Side-chain changes in a minibinder for bleomycin resistance protein

The target, bleomycin resistance protein from Pseudomonas aeruginosa: MERAIPTFPCRDLDSASAFYQSLGFHLGARYPTYAILQRGALELHLSLFEALEPKTNCSAAYLRLEDAQALHRQAAALGLGGQGIPRITALEDQPWGMREFALVDPDGNLLRVGQEQCL

The starting minibinder, of 85 residues: GITLLQAAKKTEAFLKKKYGFDGVKIDIPEEEKNSTSWKHSSPFVSFKNSIIDVNLYRDKKGKAKAKIFIFAPDGNDAEDTIPLE

Here is the predicted structure of the unmutated complex.
């Protein structure tokens, strides 16, 4: 199965990996400047960029999940607010048939998450 | 009915007027620009350090609308729903 795998910059591989592990990812591989994280069939890579400024980071990925609610519950359990960095939005049903939310990680990376409703 | 290009241009104008996003661009594939039969499109949007998510759709009555999410770097996000016709 062919896939495209997002790579996010981060200021510190260990703290960024820990954030995603709190979301149910596990560390698959860790190199001096790179990490590979997996959550079921999802794969996400982290690339070390120590000079990163989270407020100017425009990196984004869209995740199409079978269960966006499960990821949303894990993210909400971190106590993130709806403003600032990091942050999370509410999980909402959209008029185009998707149930969606967004998450900004501590390095300013935007993760947009959607699942199809009522198939 | 409104073409997908017209929908994108109206959405750009709204973003420029309300938020001052003068450099914002909404990309519509060339082969789709003149379509009037579209139901939903989520085109790519570029503007500085903000991530802008635009959904062009038709409501239950067939009226074209845009739903816009702005993910601002400072976390002052915005959400708008606007009529396109």
């Amino acid at each position: 199965m062919e896939r495209a795998i997002p790579t996010f910059p981060c200021r510190d591989l260990d703290s960024a990996s820990a954030f995603y592990q709190s979301l149910g990812f596990h560390l698959g591989a860790r190199y001096p400047t790179y990490a590979i994280l997996q959550r079921g069939a999802l794969e996400l890579h982290l690339s070390l960029f120590e000079a990163l400024e989270p407020k100017t980071n425009c990196s984004a990925a869209y995740l199409r999940l079978e269960d966006a609610q499960a990821l949303h519950r894990q993210a909400a359990a971190l106590g993130l607010g709806g403003q600032g960095i990091p942050r999370i939005t509410a999980l909402e049903d959209q008029p185009w048939g998707m149930r969606e939310f967004a998450l900004v990680d501590p390095d300013g990376n935007l993760l947009r998450v959607g699942q199809e409703q009522c198939l | 009915g409104i073409t997908l290009l017209q929908a994108a241009k109206k959405t750009e104008a709204f973003l420029k007027k309300k938020y001052g996003f003068d450099g914002v661009k909404i990309d519509i594939p060339e082969e789709e620009k003149n379509s009037t039969s579209w139901k939903h499109s989520s085109p790519f949007v570029s503007f500085k350090n903000s991530i802008i998510d635009v959904n062009l759709y038709r409501d239950k009555k067939g009226k074209a609308k845009a739903k816009i999410f702005i993910f601002a770097p400072d976390g002052n996000d915005a959400e708008d729903t606007i009529p396109l016709e």

The site offered a loop tryptophan, W96, a hydrophobic patch of C58, A102 and L110, and charged residues including R87, E92 and R112. The binder faced it mainly with β-strands. Each round altered the best design so far, called the parent. All structures and binding effects here were predicted, not measured.

Round 1 made F69Q/E79S. Binder F69 had rested against target W96, and binder E79 had sat near the like-charged target E92. With both included, the binder was predicted to track the parent closely. Q69 only grazed target Q94, and S79 made no lasting contact, so relief of repulsion may have offset lost aromatic packing. The parent stayed.

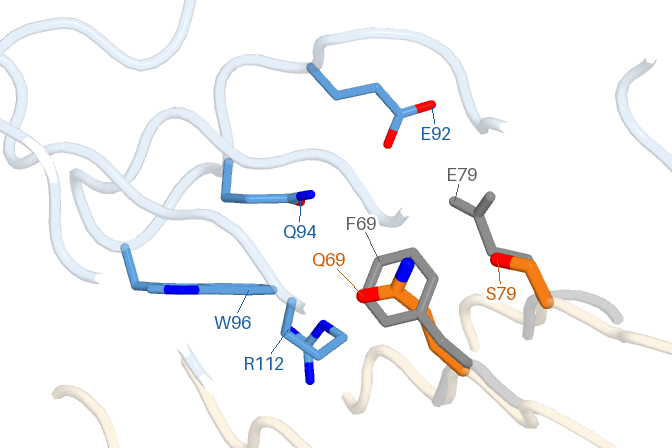
F69Q/E79S, with old side chains in gray, new ones in orange, and target E92, Q94, W96 and R112 in blue. These views use one predicted model apiece and draw its polar contacts as dashes; the text goes by what most predictions agree on, which may be fewer bonds.

Round 2 tried H40M/K67L/E79L. Binder H40 and K67 had both touched target W96, K67 also hydrogen-bonding to target Q94, while E79 lay near target E92. Predicted affinity was far below the parent's, and no reliable complex emerged. Losing the hydrogen bond while disturbing the tryptophan's surroundings may have been responsible.

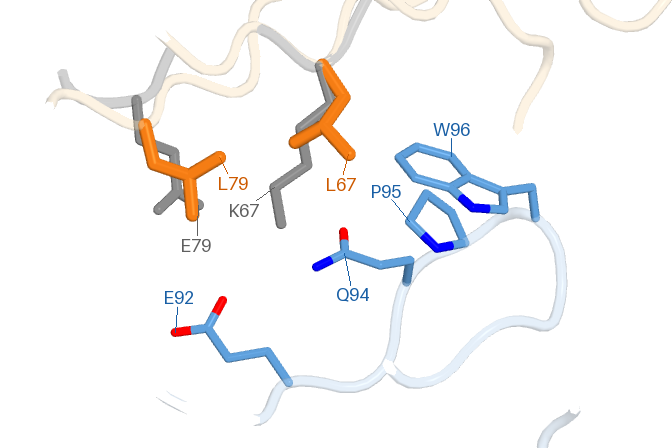
K67L/E79L beside target E92, Q94, P95 and W96.

Round 3 made Y57N/F71Y, changing binder rings that had covered target P95 and W96, and target A102 and L110, respectively. Judged against the parent, the pair conferred greatly diminished predicted binding, with no trustworthy placement. Asparagine probably covered too little, and tyrosine may have pushed a hydroxyl into a nonpolar patch, but neither was tested alone.

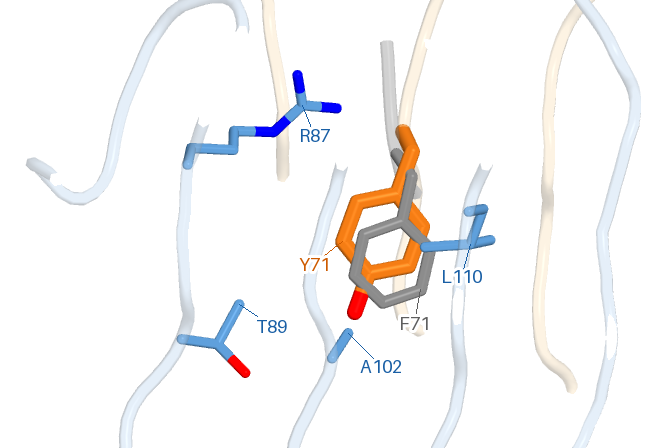
F71Y laid onto the parent's pose, with target R87, T89, A102 and L110.

Round 4 tested N55H in the binder's second strand, where asparagine had touched target W96. With histidine there, the binder was expected to match the parent, which was retained. H55 also met W96, and binder D53 gained packing against target R112, apparently to little effect.

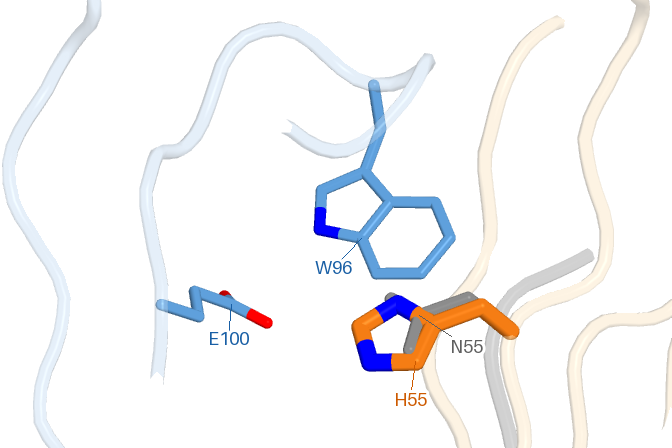
N55H near target W96 and E100.

Round 5 made I28P/D53E. Binder I28, in a loop, had no regular target contact, whereas D53, in the second strand, formed a salt bridge with target R112. Computed affinity was higher, and this variant became the parent. E53 kept the bridge and also lay against R112, despite approaching the negative target E100. Its extra methylene plausibly improved the fit, although P28, still off the interface, may have contributed.

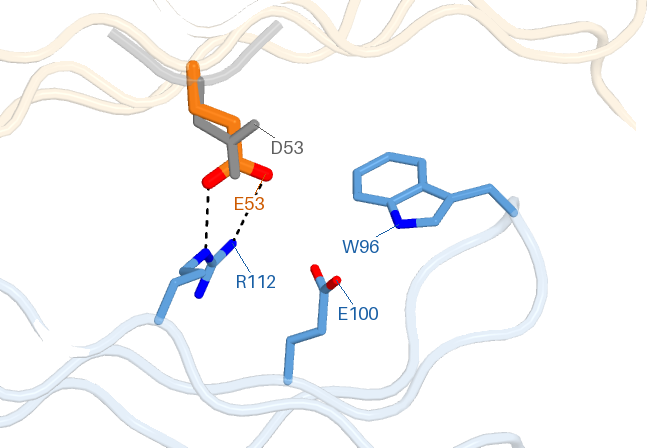
D53E with target W96, E100 and R112.

Round 6 tried E53A/Y57F, changing the binder's partner for target R112 and its ring over target P95 and W96. Against the parent, the pair weakened modelled binding. F57 kept both contacts, but A53 scarcely reached R112. Binder F71 also lost contact with R112, while binder F44 gained target A60. The missing salt bridge was the likeliest cause.

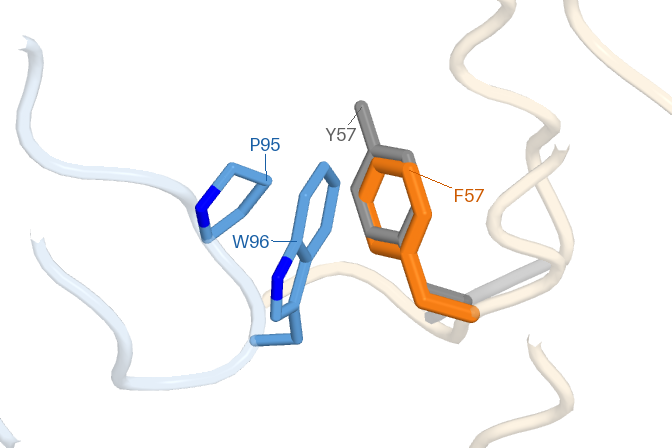
Y57F beside target P95 and W96.

Round 7 made W38F in a binder loop, at a position without consistent target contact. With this substitution alone, the binder was predicted to underperform the parent. Yet F38 reached target W96, and binder F44 reached target Y62. These added contacts did not explain the decline.

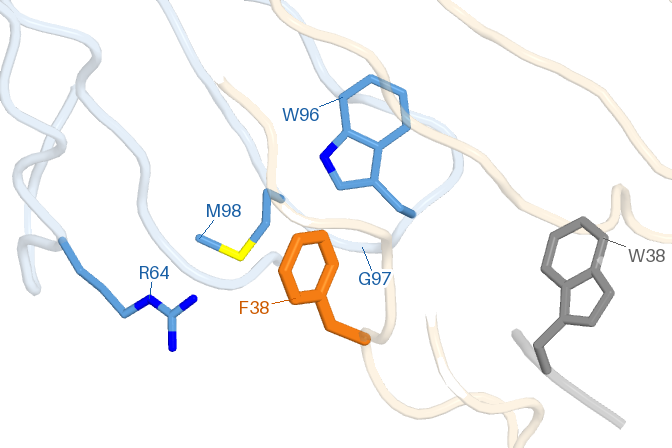
W38F, with the parent laid onto the new pose, near target R64, W96, G97 and M98.

Round 8 combined E53Q/P73Y/E79R. These binder positions had respectively bridged to target R112, touched target K55 and neighboured target E92. Predicted affinity fell below the parent's. Q53 hydrogen-bonded to R112, Y73 lay along target T56, N57 and C58, and R79 formed a salt bridge with E92. Neutralizing position 53, along with lost contacts at binder N49 and F71, may have outweighed those gains.

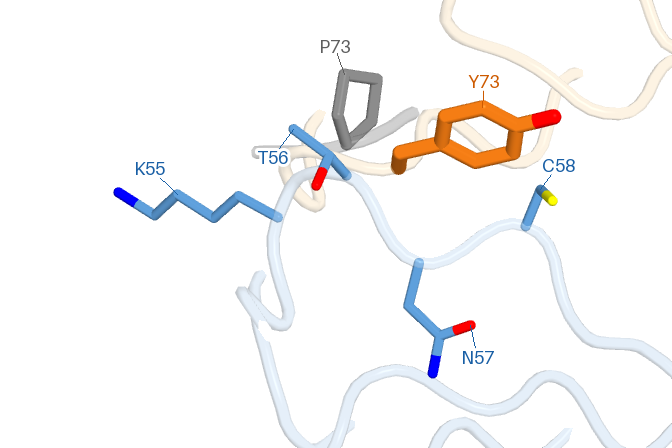
P73Y alongside target K55, T56, N57 and C58.

Round 9 tested P43T in the binder's first strand, where proline had made no persistent target contact. Judged against the parent, it improved predicted binding and was carried forward. T43 did not engage the target either. Threonine suits β-strands better than proline, so it may have steadied the binding sheet.

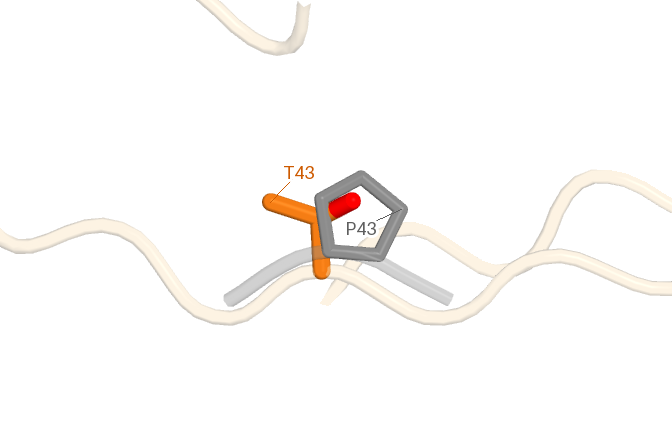
P43T, with no target residue near enough to draw.

Round 10 made F69Q/D77Q. Binder F69 had touched target W96, and D77, in a binder loop, had formed a salt bridge with target R87. With both included, the binder was expected to fall far short of the parent. Q69 only brushed target Q94, while Q77 hydrogen-bonded to target R87 and Q83. Binder K67 gained a bridge to target E92, but contacts with target T56 and C58 disappeared. Since F69Q had been tolerated in round 1, suspicion fell on losing D77's charge, though the backgrounds differed.

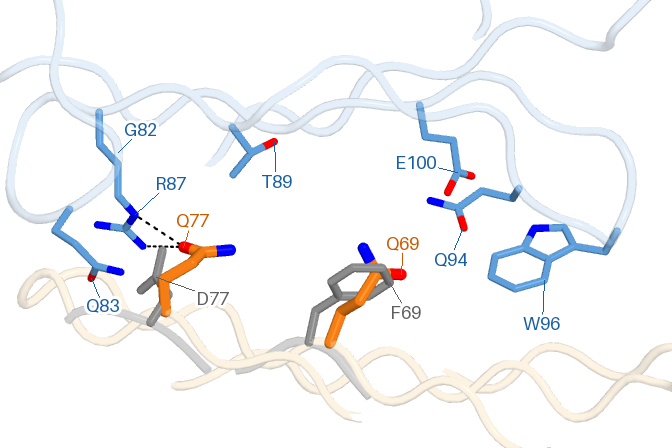
F69Q/D77Q with target Q83, R87, Q94 and W96.

Round 11 tried I51A/F71E. Binder I51 had contacted target C58 and L110, and binder F71 target A102, L110 and R112. Computed affinity was far lower than the parent's, with no dependable pose. Shrinking one hydrophobic side chain and charging the other probably left the patch poorly covered.

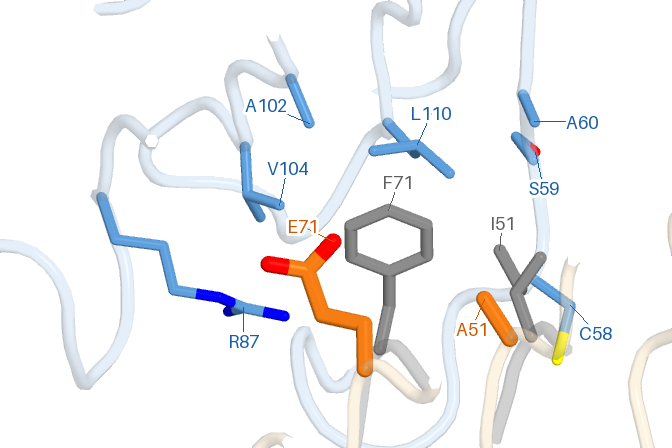
I51A/F71E laid onto the parent's pose, near target C58, A102 and L110.

Round 12 made E53R/N55L, at binder positions that had met target R112 and W96, respectively. Relative to the parent, the pair sharply reduced predicted binding, and the binder could not be placed reliably. Arginine facing R112 would likely turn attraction into repulsion, though leucine's share remained unknown.

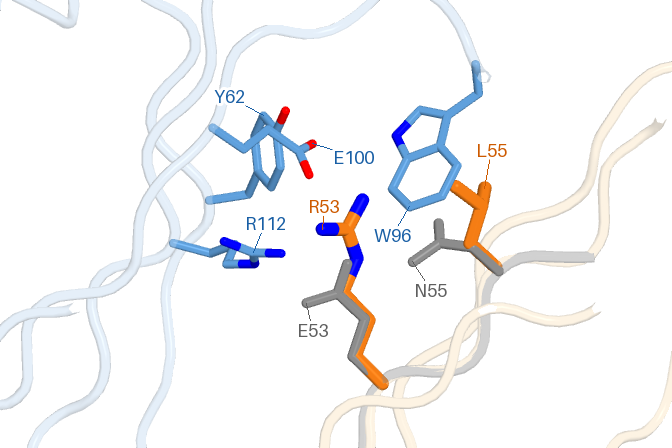
E53R/N55L laid onto the parent's pose, with target Y62, W96, E100 and R112.

Round 13 combined Y57L/K67H/P73Y. Binder Y57 had touched target P95 and W96, K67 target Q94 and W96, and P73 target K55. Carrying all three, the binder was predicted to trail the parent badly, with no convincing complex. As in rounds 2 and 3, disrupted packing around W96 was a plausible cause.

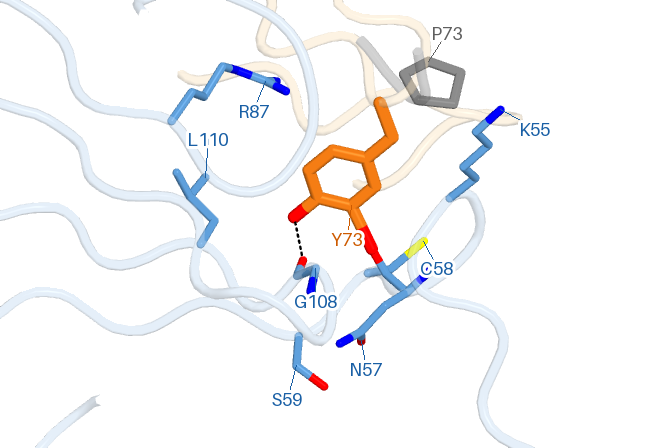
P73Y near target K55, N57, C58 and S59.

Round 14 tested I51V, where the binder's second strand met target C58 and L110. Modelled affinity was about the same, and the parent stayed. Valine preserved both contacts, suggesting that isoleucine's extra carbon was dispensable.

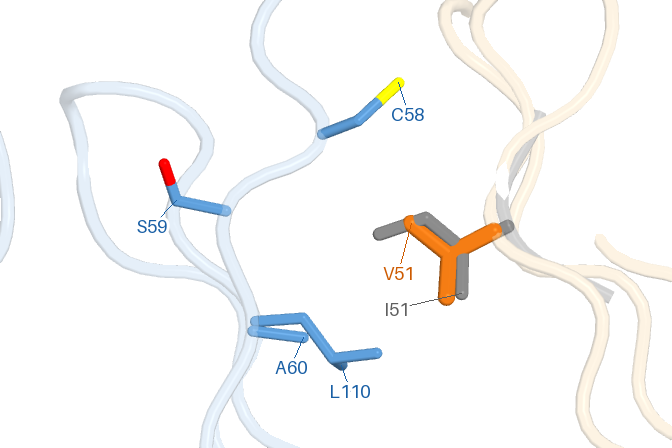
I51V with target C58, S59, A60 and L110.

Round 15 made S41V in the binder's first strand, where serine had no sustained target contact. It conferred essentially no change in predicted binding and was not kept. Valine likewise left the target alone, which probably explained the indifference.

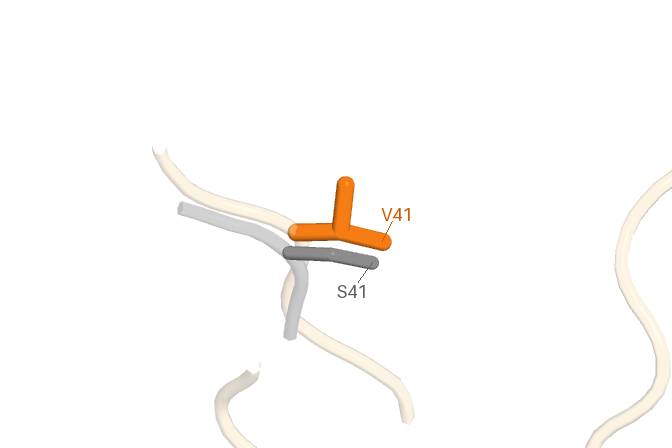
S41V, with no target residue within drawing range.

Round 16 tried F44W/K67Y. Binder F44 had leaned on target R112, and binder K67 had engaged target Q94 and W96. With these included, the binder was expected to underperform the parent. W44 added target L110, and Y67 kept W96 but lacked the Q94 hydrogen bond. Binder S46, E53 and F69 lost packing contacts, suggesting that the larger rings unsettled the interface.

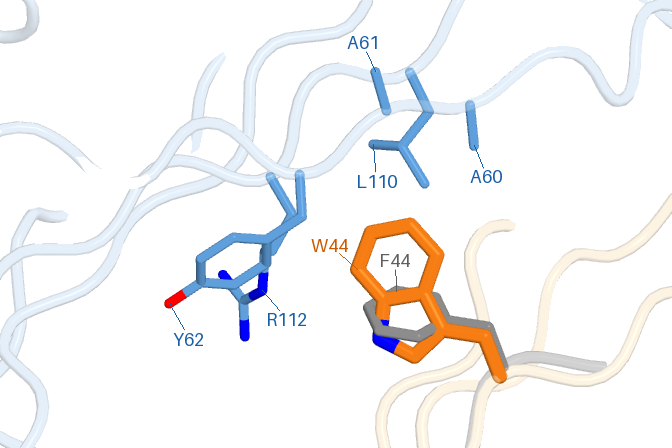
F44W beside target A60, Y62, L110 and R112.

Round 17 combined D27E/W38F/S50N, at two binder loop positions and one in the second strand, none in regular contact with the target. Predicted affinity exceeded the parent's, and all three were kept. Only N50 reached the target, grazing C58, so contacts offered little explanation. W38F alone had been unfavorable in round 7, so its effect either depended on context or was outweighed.

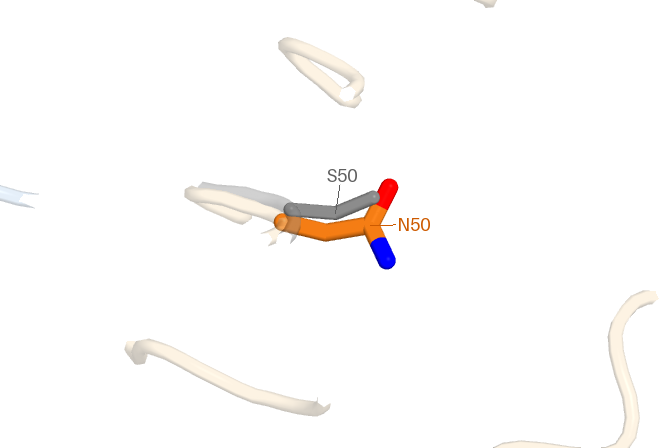
S50N, with no target residue close enough to show.

The best design carried D27E/I28P/W38F/P43T/S50N/D53E and was predicted to bind far better than the start, with a confidently modelled interface.

Its sequence: GITLLQAAKKTEAFLKKKYGFDGVKIEPPEEEKNSTSFKHSSTFVSFKNNIIEVNLYRDKKGKAKAKIFIFAPDGNDAEDTIPLE

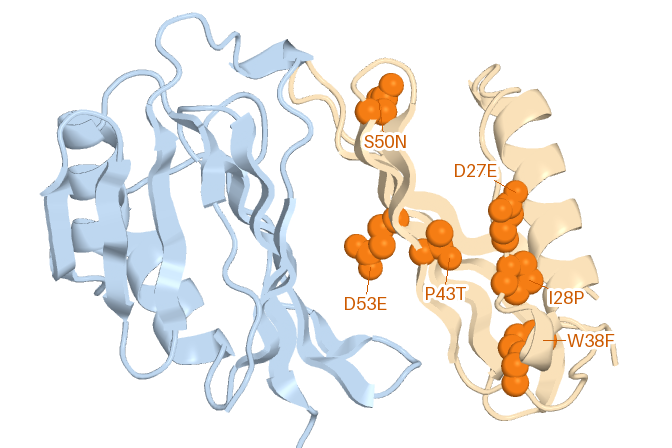
The whole final complex, with the target pale blue, the binder pale orange and side chains changed from the start as orange spheres.

The predictions favored a binder that surrounded target W96 with H40, N55, Y57, K67 and F69, keeping lysine at 67 to hydrogen-bond with target Q94. Histidine was tolerated at 55. They favored nonpolar cover for target C58, A102 and L110, from isoleucine or valine at binder position 51 and phenylalanine at 71. They also favored acids opposite the arginines, with binder E53 facing target R112 and binder D77 facing target R87, and threonine over proline at binder position 43.

The changes to avoid, though inferred from combined substitutions, were removing or reversing those acidic charges, putting polar groups at 71, shrinking the ring at 57, and replacing K67. Extra contacts were no guarantee of better predicted binding.